# Nanobody edits against a Chlorobiales gamma-glutamylcyclotransferase family protein

Target sequence: MMEKKSHLVFVYGTLMHGYHNHVLLEDAVFLGEAETVEKYRLTYTFFPMLTEPPEVHVKGELYQVDDEALANLDILEDIPHLYQRKKIPIQINQEKHLAWVYVYTTGEGLYEIPTGNYRDVRPRNFS

Starting nanobody: QVQLQESGGGLVQAGGSLRLSCAASGSIRSIYQAGWYRQAPGKQRELVAAIREGVPGQYANSVKGRFTISRDNAANTVYLQMNSLKPEDTAVYYCNVVIRYGRFYRRHYWGQGTQVTVSS

This is the structural model for those sequences.
Amino acid sequence: MMEKKSHLVFVYGTLMHGYHNHVLLEDAVFLGEAETVEKYRLTYTFFPMLTEPPEVHVKGELYQVDDEALANLDILEDIPHLYQRKKIPIQINQEKHLAWVYVYTTGEGLYEIPTGNYRDVRPRNFS
Amino acid sequence: QVQLQESGGGLVQAGGSLRLSCAASGSIRSIYQAGWYRQAPGKQRELVAAIREGVPGQYANSVKGRFTISRDNAANTVYLQMNSLKPEDTAVYYCNVVIRYGRFYRRHYWGQGTQVTVSS
Repeated sequence: MMEKKSHLVFVYGTLMHGYHNHVLLEDAVFLGEAETVEKYRLTYTFFPMLTEPPEVHVKGELYQVDDEALANLDILEDIPHLYQRKKIPIQINQEKHLAWVYVYTTGEGLYEIPTGNYRDVRPRNFS
Repeated sequence: QVQLQESGGGLVQAGGSLRLSCAASGSIRSIYQAGWYRQAPGKQRELVAAIREGVPGQYANSVKGRFTISRDNAANTVYLQMNSLKPEDTAVYYCNVVIRYGRFYRRHYWGQGTQVTVSS
């Protein structure tokens, strides 16, 4: 049994429970539904993109992951070409946690998510 | 390695049409997603059209009804049909291709761009 470092990761899109990339988190510890303490812009085309400027609290899920899972998430998000990983404050039940969040660096999606919750638009191809 | 070559740009009068091509070569398993971006002088690069496996093409409002993205998987080529061109469509157009490696791993590739100039 190996000792592993753990990391907090906030996900707000296709990595959430019920979406196709969630399998990368199937061994992670789900800590709960959460939202960003600060406001961000949330848009989408085929997946959601968290960017500036501040508009909404982004809703999502908080997970505890090991080093291997974090490395696999970085590969999925094509770091640093597509996303950057940044630690930001995330809130569960009024408790704040610093967590890794993938921030989109090369533009924005075609459509806004004014609620801050990707579940409200789901995959574009189902709406 | 994957290399992208855009072609089909040029000078065209307003109201005219152009068809851009983006041919992908190298070690390609499959094109999972593709998009066309454009950048006019002094402006930020913007997404114009995108297509993903199993999903209809998605378009910026400024080009809906005039532009059509499509792909030929056998040729590993992505197209942008541009009709009813306006001077405002003048820009360098860039192809972006996402190649999927395995079930979950993806890589983005960019072309060098092709100039489209629409004159009045």

The starting site had Phe46 of the target on one side, met by the binder's CDR1 and CDR2, with Thr45, Leu110 and Tyr111 nearby. On the other side, CDR3 lay against the target's helical Val23, Leu24 and Ile75 and its loop residue Leu82.

Every structure and binding effect described here was a computational prediction, not a measurement. Numbering runs sequentially along each chain and follows no antibody scheme. Each mutant was compared with the reference, the best design up to that point.

## 1. Positions 52, 98 and 104

Glutamine in place of Arg52, phenylalanine in place of Val98 and isoleucine in place of Phe104 were likely an improvement, and this mutant became the reference. Val98 had made no lasting contact, whereas the larger ring reached the target's Phe47 and Leu82, plausibly filling a hydrophobic gap. Gln52 stayed against target Phe46, and Ile104 kept target Leu24 but let go of Val23. The binder's Arg106 also met target Leu76, and its His108 gained a backbone hydrogen bond with target Asp78. Credit could not be divided among the edits.

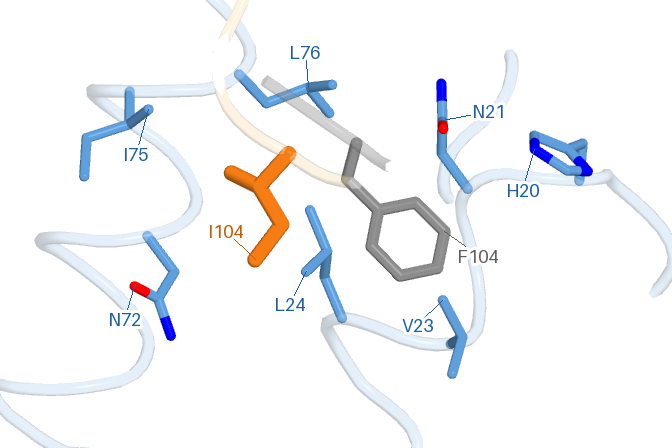
Isoleucine in place of Phe104 near target Val23 and Leu24, with the old side chain gray, the new one orange and target residues blue. The close-ups each come from a single predicted structure, whose polar contacts are dashed; some don't hold up in repeat predictions, and the text doesn't count them.

## 2. Positions 59, 105 and 106

Following tryptophan in place of Tyr59, arginine in place of Tyr105 and leucine in place of Arg106, the complex showed severely impaired predicted binding. In the reference, Tyr105 and Arg106 had rested on the target's Ile75 and Leu76, while Tyr59 grazed its Leu110 and Tyr111. The mutant could not be placed reliably, so the responsible edit was unclear.

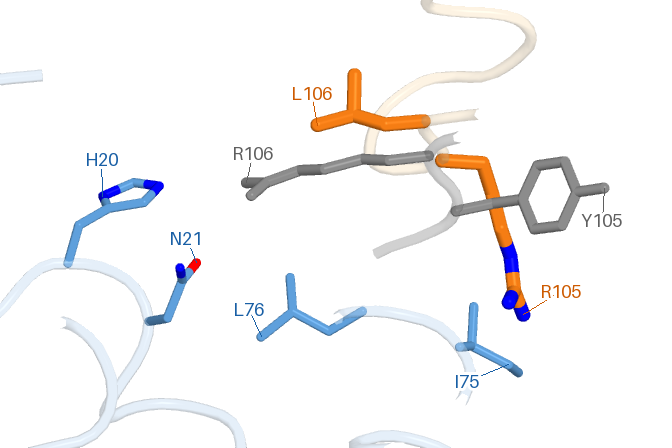
Leucine in place of Arg106 and arginine in place of Tyr105, laid onto the reference pose near target Ile75 and Leu76.

## 3. Position 59

Next came lysine in place of Tyr59, which hurt predicted binding badly. No dependable pose remained. The tyrosine's marginal contact with target Leu110 and Tyr111 hardly explained so large a loss; its ring may have supported the binder's own structure around CDR2.

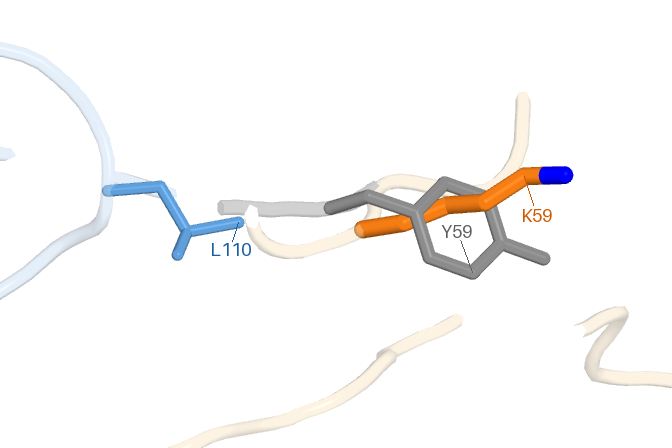
Lysine in place of Tyr59, beside target Leu110.

## 4. Positions 55, 104 and 107

Arginine in place of Val55, leucine in place of Ile104 and glutamine in place of Arg107 were likely a setback. Val55 had touched the target's Phe46 and Phe126. Arg55 kept only Phe46 and brought a positive charge close to target Arg122. Neutral Gln107 gave up the salt bridge to target Asp78, and the binder's His108 lost its backbone hydrogen bond there. Leu104 traded target Leu24 for Val23. Repulsion and the missing bridge were both plausible causes.

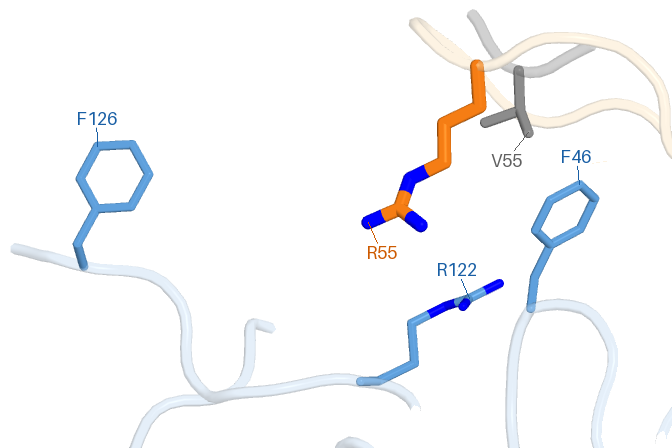
Arginine in place of Val55, with target Phe46, Arg122 and Phe126.

## 5. Positions 51, 52, 59 and 98

Following valine in place of Ile51, arginine in place of Gln52, histidine in place of Tyr59 and leucine in place of Phe98, the complex showed weaker predicted binding. Its pose was uncertain. The edits removed the ring that had reached target Phe47 and Leu82, returned a charge beside target Phe46 and disturbed the sensitive Tyr59. Any of these could have contributed.

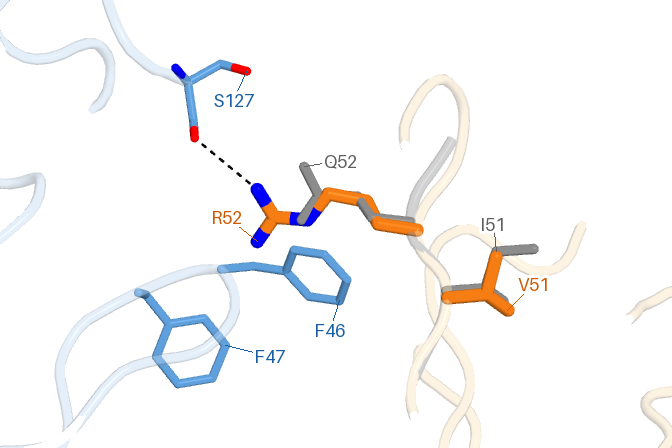
Arginine in place of Gln52 and valine in place of Ile51, near target Phe46 and Phe47.

## 6. Position 51

Aspartate in place of Ile51 left predicted binding about the same. Both side chains only brushed target Phe46, which suggested that this position contributed little to the interface. The binder's Tyr105 also came off target Ile75 without evident cost. The edit was not kept.

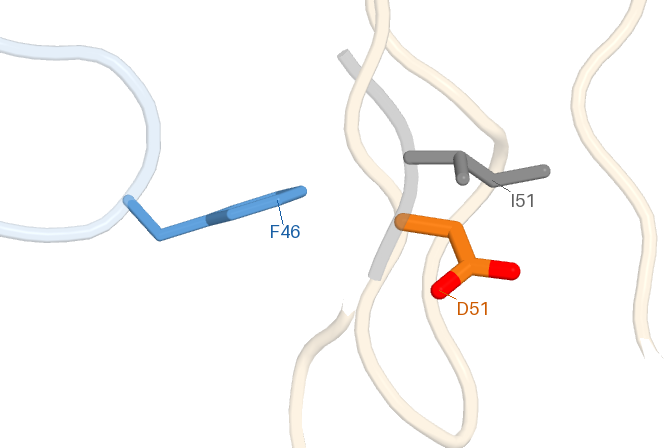
Aspartate in place of Ile51, near target Phe46.

## 7. Positions 33, 55, 98 and 107

Leucine in place of Gln33, isoleucine in place of Val55, tyrosine in place of Phe98 and threonine in place of Arg107 were likely a step backward. No trustworthy pose emerged. Gln33 and Val55 had both lain against target Phe46, so their replacements may have fitted differently there. Tyrosine added a hydroxyl to a ring that had sat among hydrophobic side chains, and threonine could not reproduce the salt bridge to target Asp78.

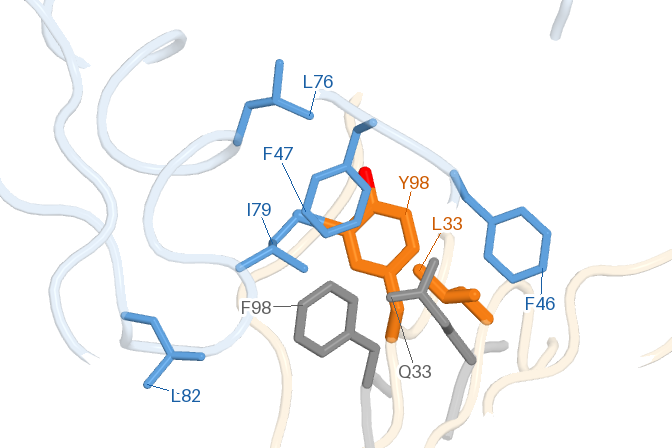
Leucine in place of Gln33 and tyrosine in place of Phe98, with target Phe46, Phe47 and Leu82.

## 8. Position 50

Following arginine in place of Ala50, the complex showed sharply impaired predicted binding. Alanine's methyl group had sat directly against target Phe46. The mutant had no well-defined pose, probably because a long, charged side chain could not fit that space.

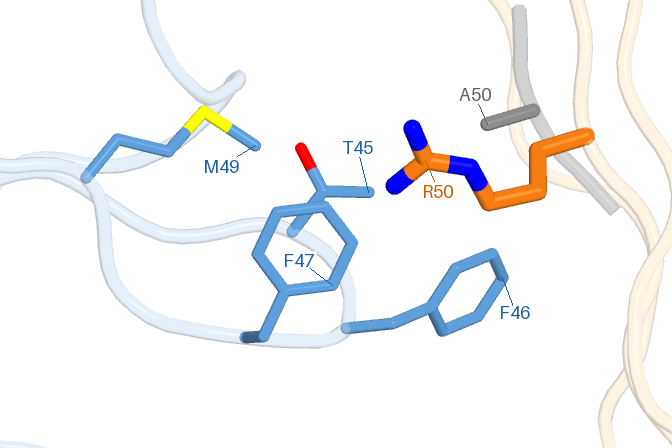
Arginine in place of Ala50, with target Thr45, Phe46, Phe47 and Met49.

## 9. Positions 106 and 107

The next mutant carried leucine in place of Arg106 and asparagine in place of Arg107, which together hurt predicted binding. The arginines had supplied contact with target Leu76 and the salt bridge to target Asp78, respectively. Their shorter, neutral replacements left the pose unresolved, suggesting that reach or positive charge mattered along this stretch of CDR3.

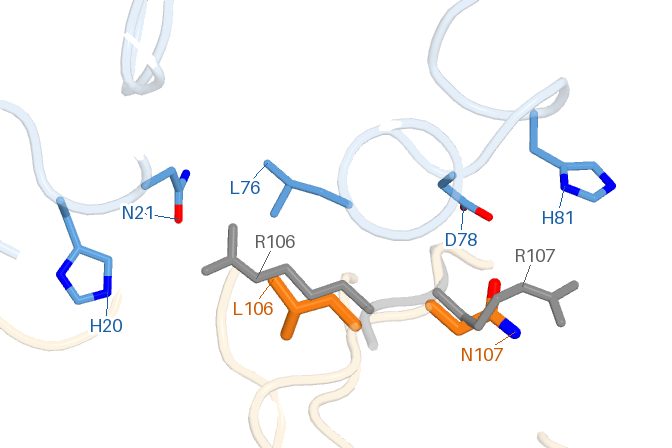
Leucine in place of Arg106 and asparagine in place of Arg107, laid onto the reference pose near target Leu76 and Asp78.

## 10. Positions 50, 98, 103 and 104

Valine in place of Ala50, tyrosine in place of Phe98, lysine in place of Arg103 and leucine in place of Ile104 were likely a major setback. Though individually conservative, the edits left no credible pose. Crowding of target Phe46 by valine would agree with mutant 8. However, Tyr98 and Leu104 had also appeared in weaker mutants, and Arg103 had skimmed target Val23, so the cause stayed open.

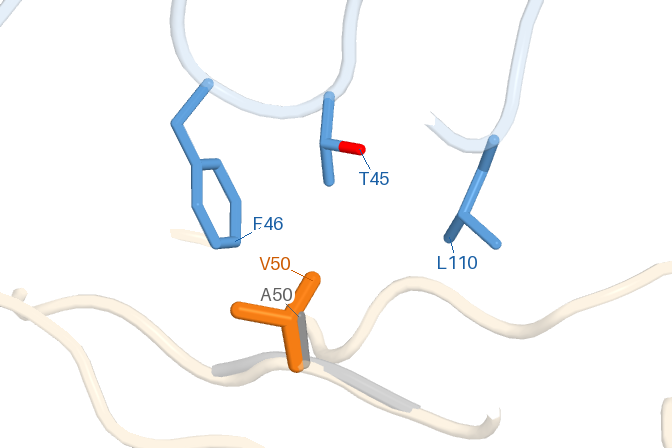
Valine in place of Ala50, laid onto the reference pose near target Thr45, Phe46 and Leu110.

## 11. Positions 51 and 55

Following valine in place of Ile51 and glutamate in place of Val55, the complex showed improved predicted binding, and this mutant became the reference. Glu55 left target Phe126 but stayed on Phe46 and formed a salt bridge with target Arg122, the residue Arg55 had confronted with a like charge. Val51 remained peripheral, making the bridge the likelier explanation, though it was not tested alone.

The binder's Arg106 exchanged packing on target Leu76 for a hydrogen bond to that residue's backbone. Binder Ala50 lost contact with target Phe46, and binder His108 lost its backbone bond to target Asp78.

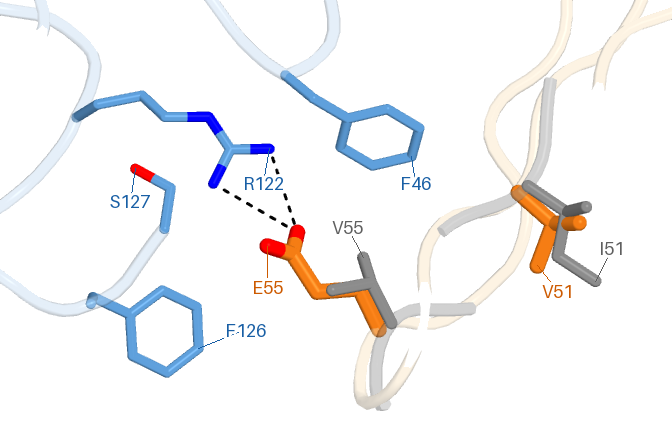
Glutamate in place of Val55 and valine in place of Ile51, with target Phe46, Arg122 and Phe126.

## 12. Position 33

Isoleucine in place of Gln33 made no real difference to predicted binding and was not kept. Glutamine had touched target Phe46, and isoleucine reached Phe47 as well, as did the binder's Phe98. Extra hydrophobic contact here brought no evident benefit.

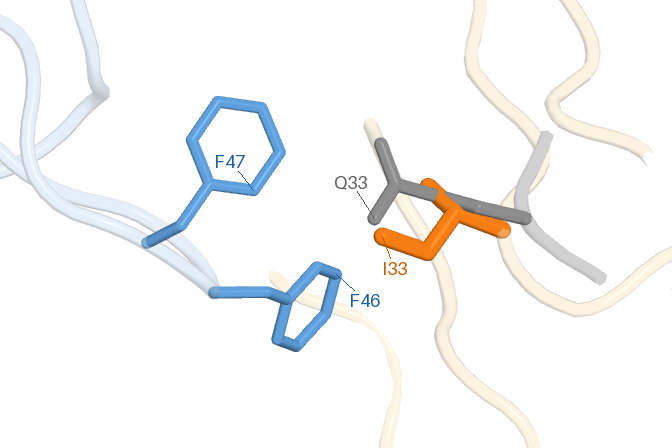
Isoleucine in place of Gln33, beside target Phe46 and Phe47.

## 13. Position 102

Aspartate in place of Gly102 was likely a large improvement, and this mutant became the reference. Neither residue held a steady target contact, but the pose shifted. The binder's Tyr32 met target His20, its Tyr37 met target Thr106, and its Gln33 moved from target Phe46 to Phe47. Binder Phe98 and Ile104 came away from target Leu82 and Ile75, respectively. The effect seemed indirect: replacing flexible glycine with an acidic residue may have reshaped the arginine-rich CDR3.

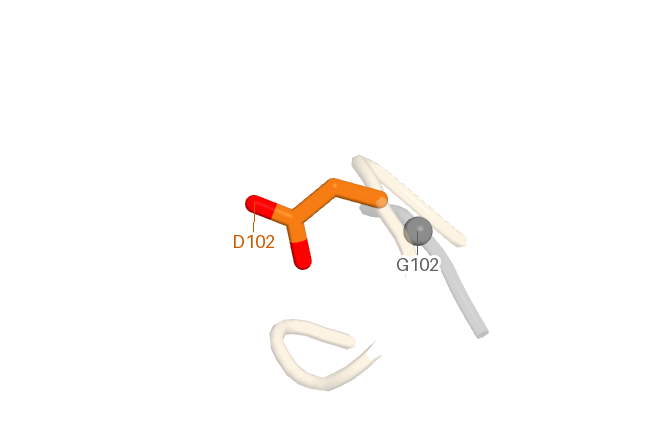
Aspartate in place of Gly102, with the old binder laid onto the new pose and no target residue near enough to draw.

## 14. Positions 32, 33, 56 and 108

Following leucine in place of Tyr32, glutamate in place of Gln33, serine in place of Pro56 and asparagine in place of His108, the complex showed far poorer predicted binding. The mutant found no convincing pose. It lost the rings that had rested on the target's His20 and on its Asp78 and Leu82. It also put a charge where Gln33 had met target Phe47 and removed a proline at the edge of target Phe46. No single edit could be blamed.

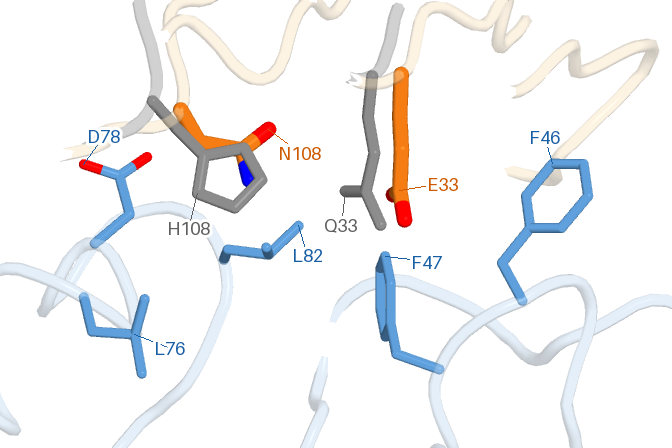
Asparagine in place of His108 and glutamate in place of Gln33, with target Phe47, Asp78 and Leu82.

## 15. Positions 100, 101, 105 and 107

Then came isoleucine in place of Arg100, threonine in place of Tyr101, arginine in place of Tyr105 and lysine in place of Arg107. They helped predicted binding, and this mutant became the reference. Arg107 had by now been lying against target Ile75, and lysine preserved both that contact and the charge. The other new residues made no persistent contact. Arg100's faint touch on target His20 disappeared, as did the contact between binder Ile104 and target Val23. These changes did not explain the gain.

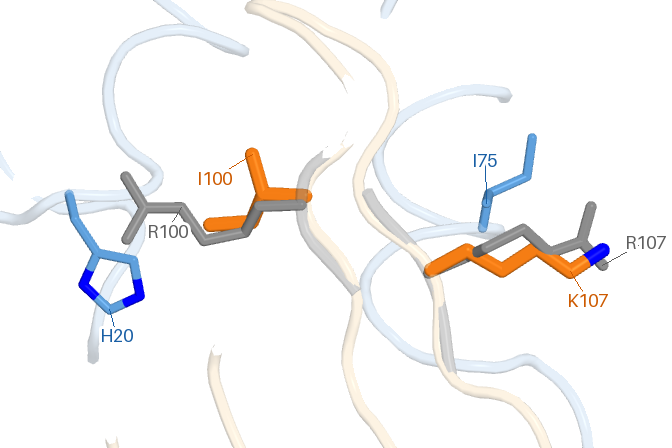
Lysine in place of Arg107 and isoleucine in place of Arg100, with target His20 and Ile75.

## 16. Positions 52, 98 and 103

Tyrosine in place of Gln52, tyrosine in place of Phe98 and histidine in place of Arg103 were likely a severe setback. The pose could not be determined with confidence. In the reference, Arg103 had lain on target Val23 and formed a salt bridge with target Glu26, which the shorter, mostly neutral histidine was unlikely to maintain. Tyr52 may have crowded target Phe46, while Tyr98 added polarity to a ring that now rested on target Leu76.

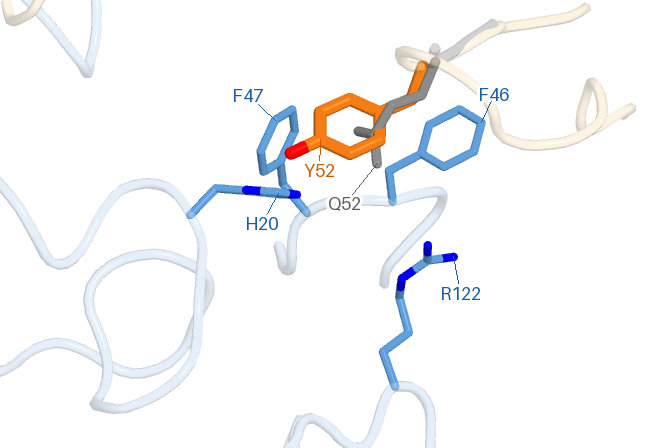
Tyrosine in place of Gln52, with target His20, Phe46, Phe47 and Arg122.

## 17. Position 108

Following arginine in place of His108, the complex showed greatly impaired predicted binding. Arginine kept histidine's contacts with target Asp78 and Leu82 and added Phe47, but formed no salt bridge. Meanwhile, binder Gln58 lost its hydrogen bond to target Tyr111, and binder Ile104 and Arg106 left target Asn72 and Leu24, respectively. The longer side chain apparently unsettled the fit across the interface.

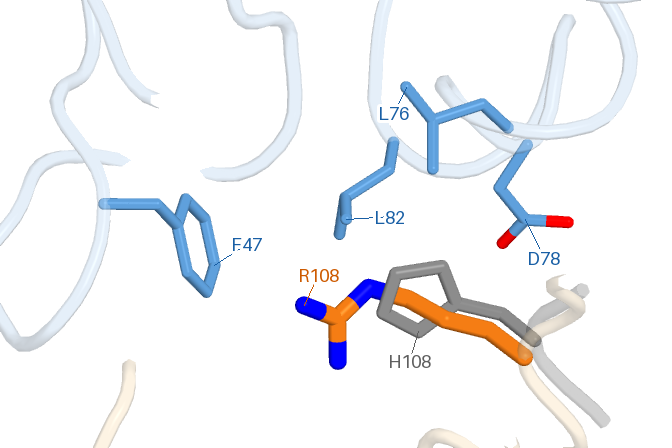
Arginine in place of His108, with target Phe47, Leu76, Asp78 and Leu82.

## The final design and the target's preferences

Mutant 15 was the best overall, carrying the edits of mutants 1, 11, 13 and 15. Its interface was modelled with confidence, and its predicted binding was far better than that of the start.

Final nanobody: QVQLQESGGGLVQAGGSLRLSCAASGSIRSIYQAGWYRQAPGKQRELVAAVQEGEPGQYANSVKGRFTISRDNAANTVYLQMNSLKPEDTAVYYCNVFIITDRIRRKHYWGQGTQVTVSS

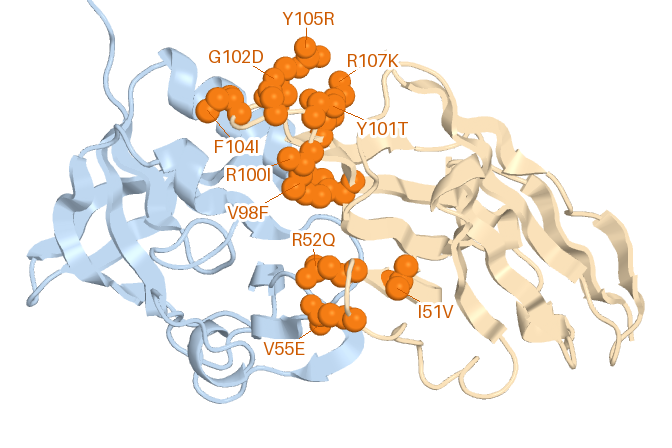
The final complex, with the target pale blue, the binder pale orange and side chains that differ from the start as orange spheres.

The predictions favored surrounding target Phe46 with a small residue at binder position 50, glutamines at 52 and 58, and an acid at 55 that could pair with target Arg122. The binder's Gln58 also hydrogen-bonded to target Tyr111, while its Tyr32 and Gln33 covered target His20 and Phe47.

In CDR3, they favored hydrophobic Phe98 and Ile104 against target Leu76 and Leu24, along with long, basic side chains. Arg103 paired with target Glu26, Arg106 hydrogen-bonded to target Asn21 and the His20 backbone, and Lys107 lay on target Ile75. These preferences came from combined edits. Single edits supported Asp102, Tyr59 and the compact His108, although the first two seemed to act indirectly. The unedited framework contributed too, with binder Gln44 at target Gly107, binder Leu47 at target Leu110 and binder Trp110 at target Asp78.

The clearest things to avoid in the binder were arginine at 50 or 108 and lysine at 59. Less certainly, the predictions disfavored positive charge at 55, tyrosine at 98, leucine at 104 or 106 and neutral residues at 107. Positions 33 and 51 each tolerated a very different side chain, with no predicted gain.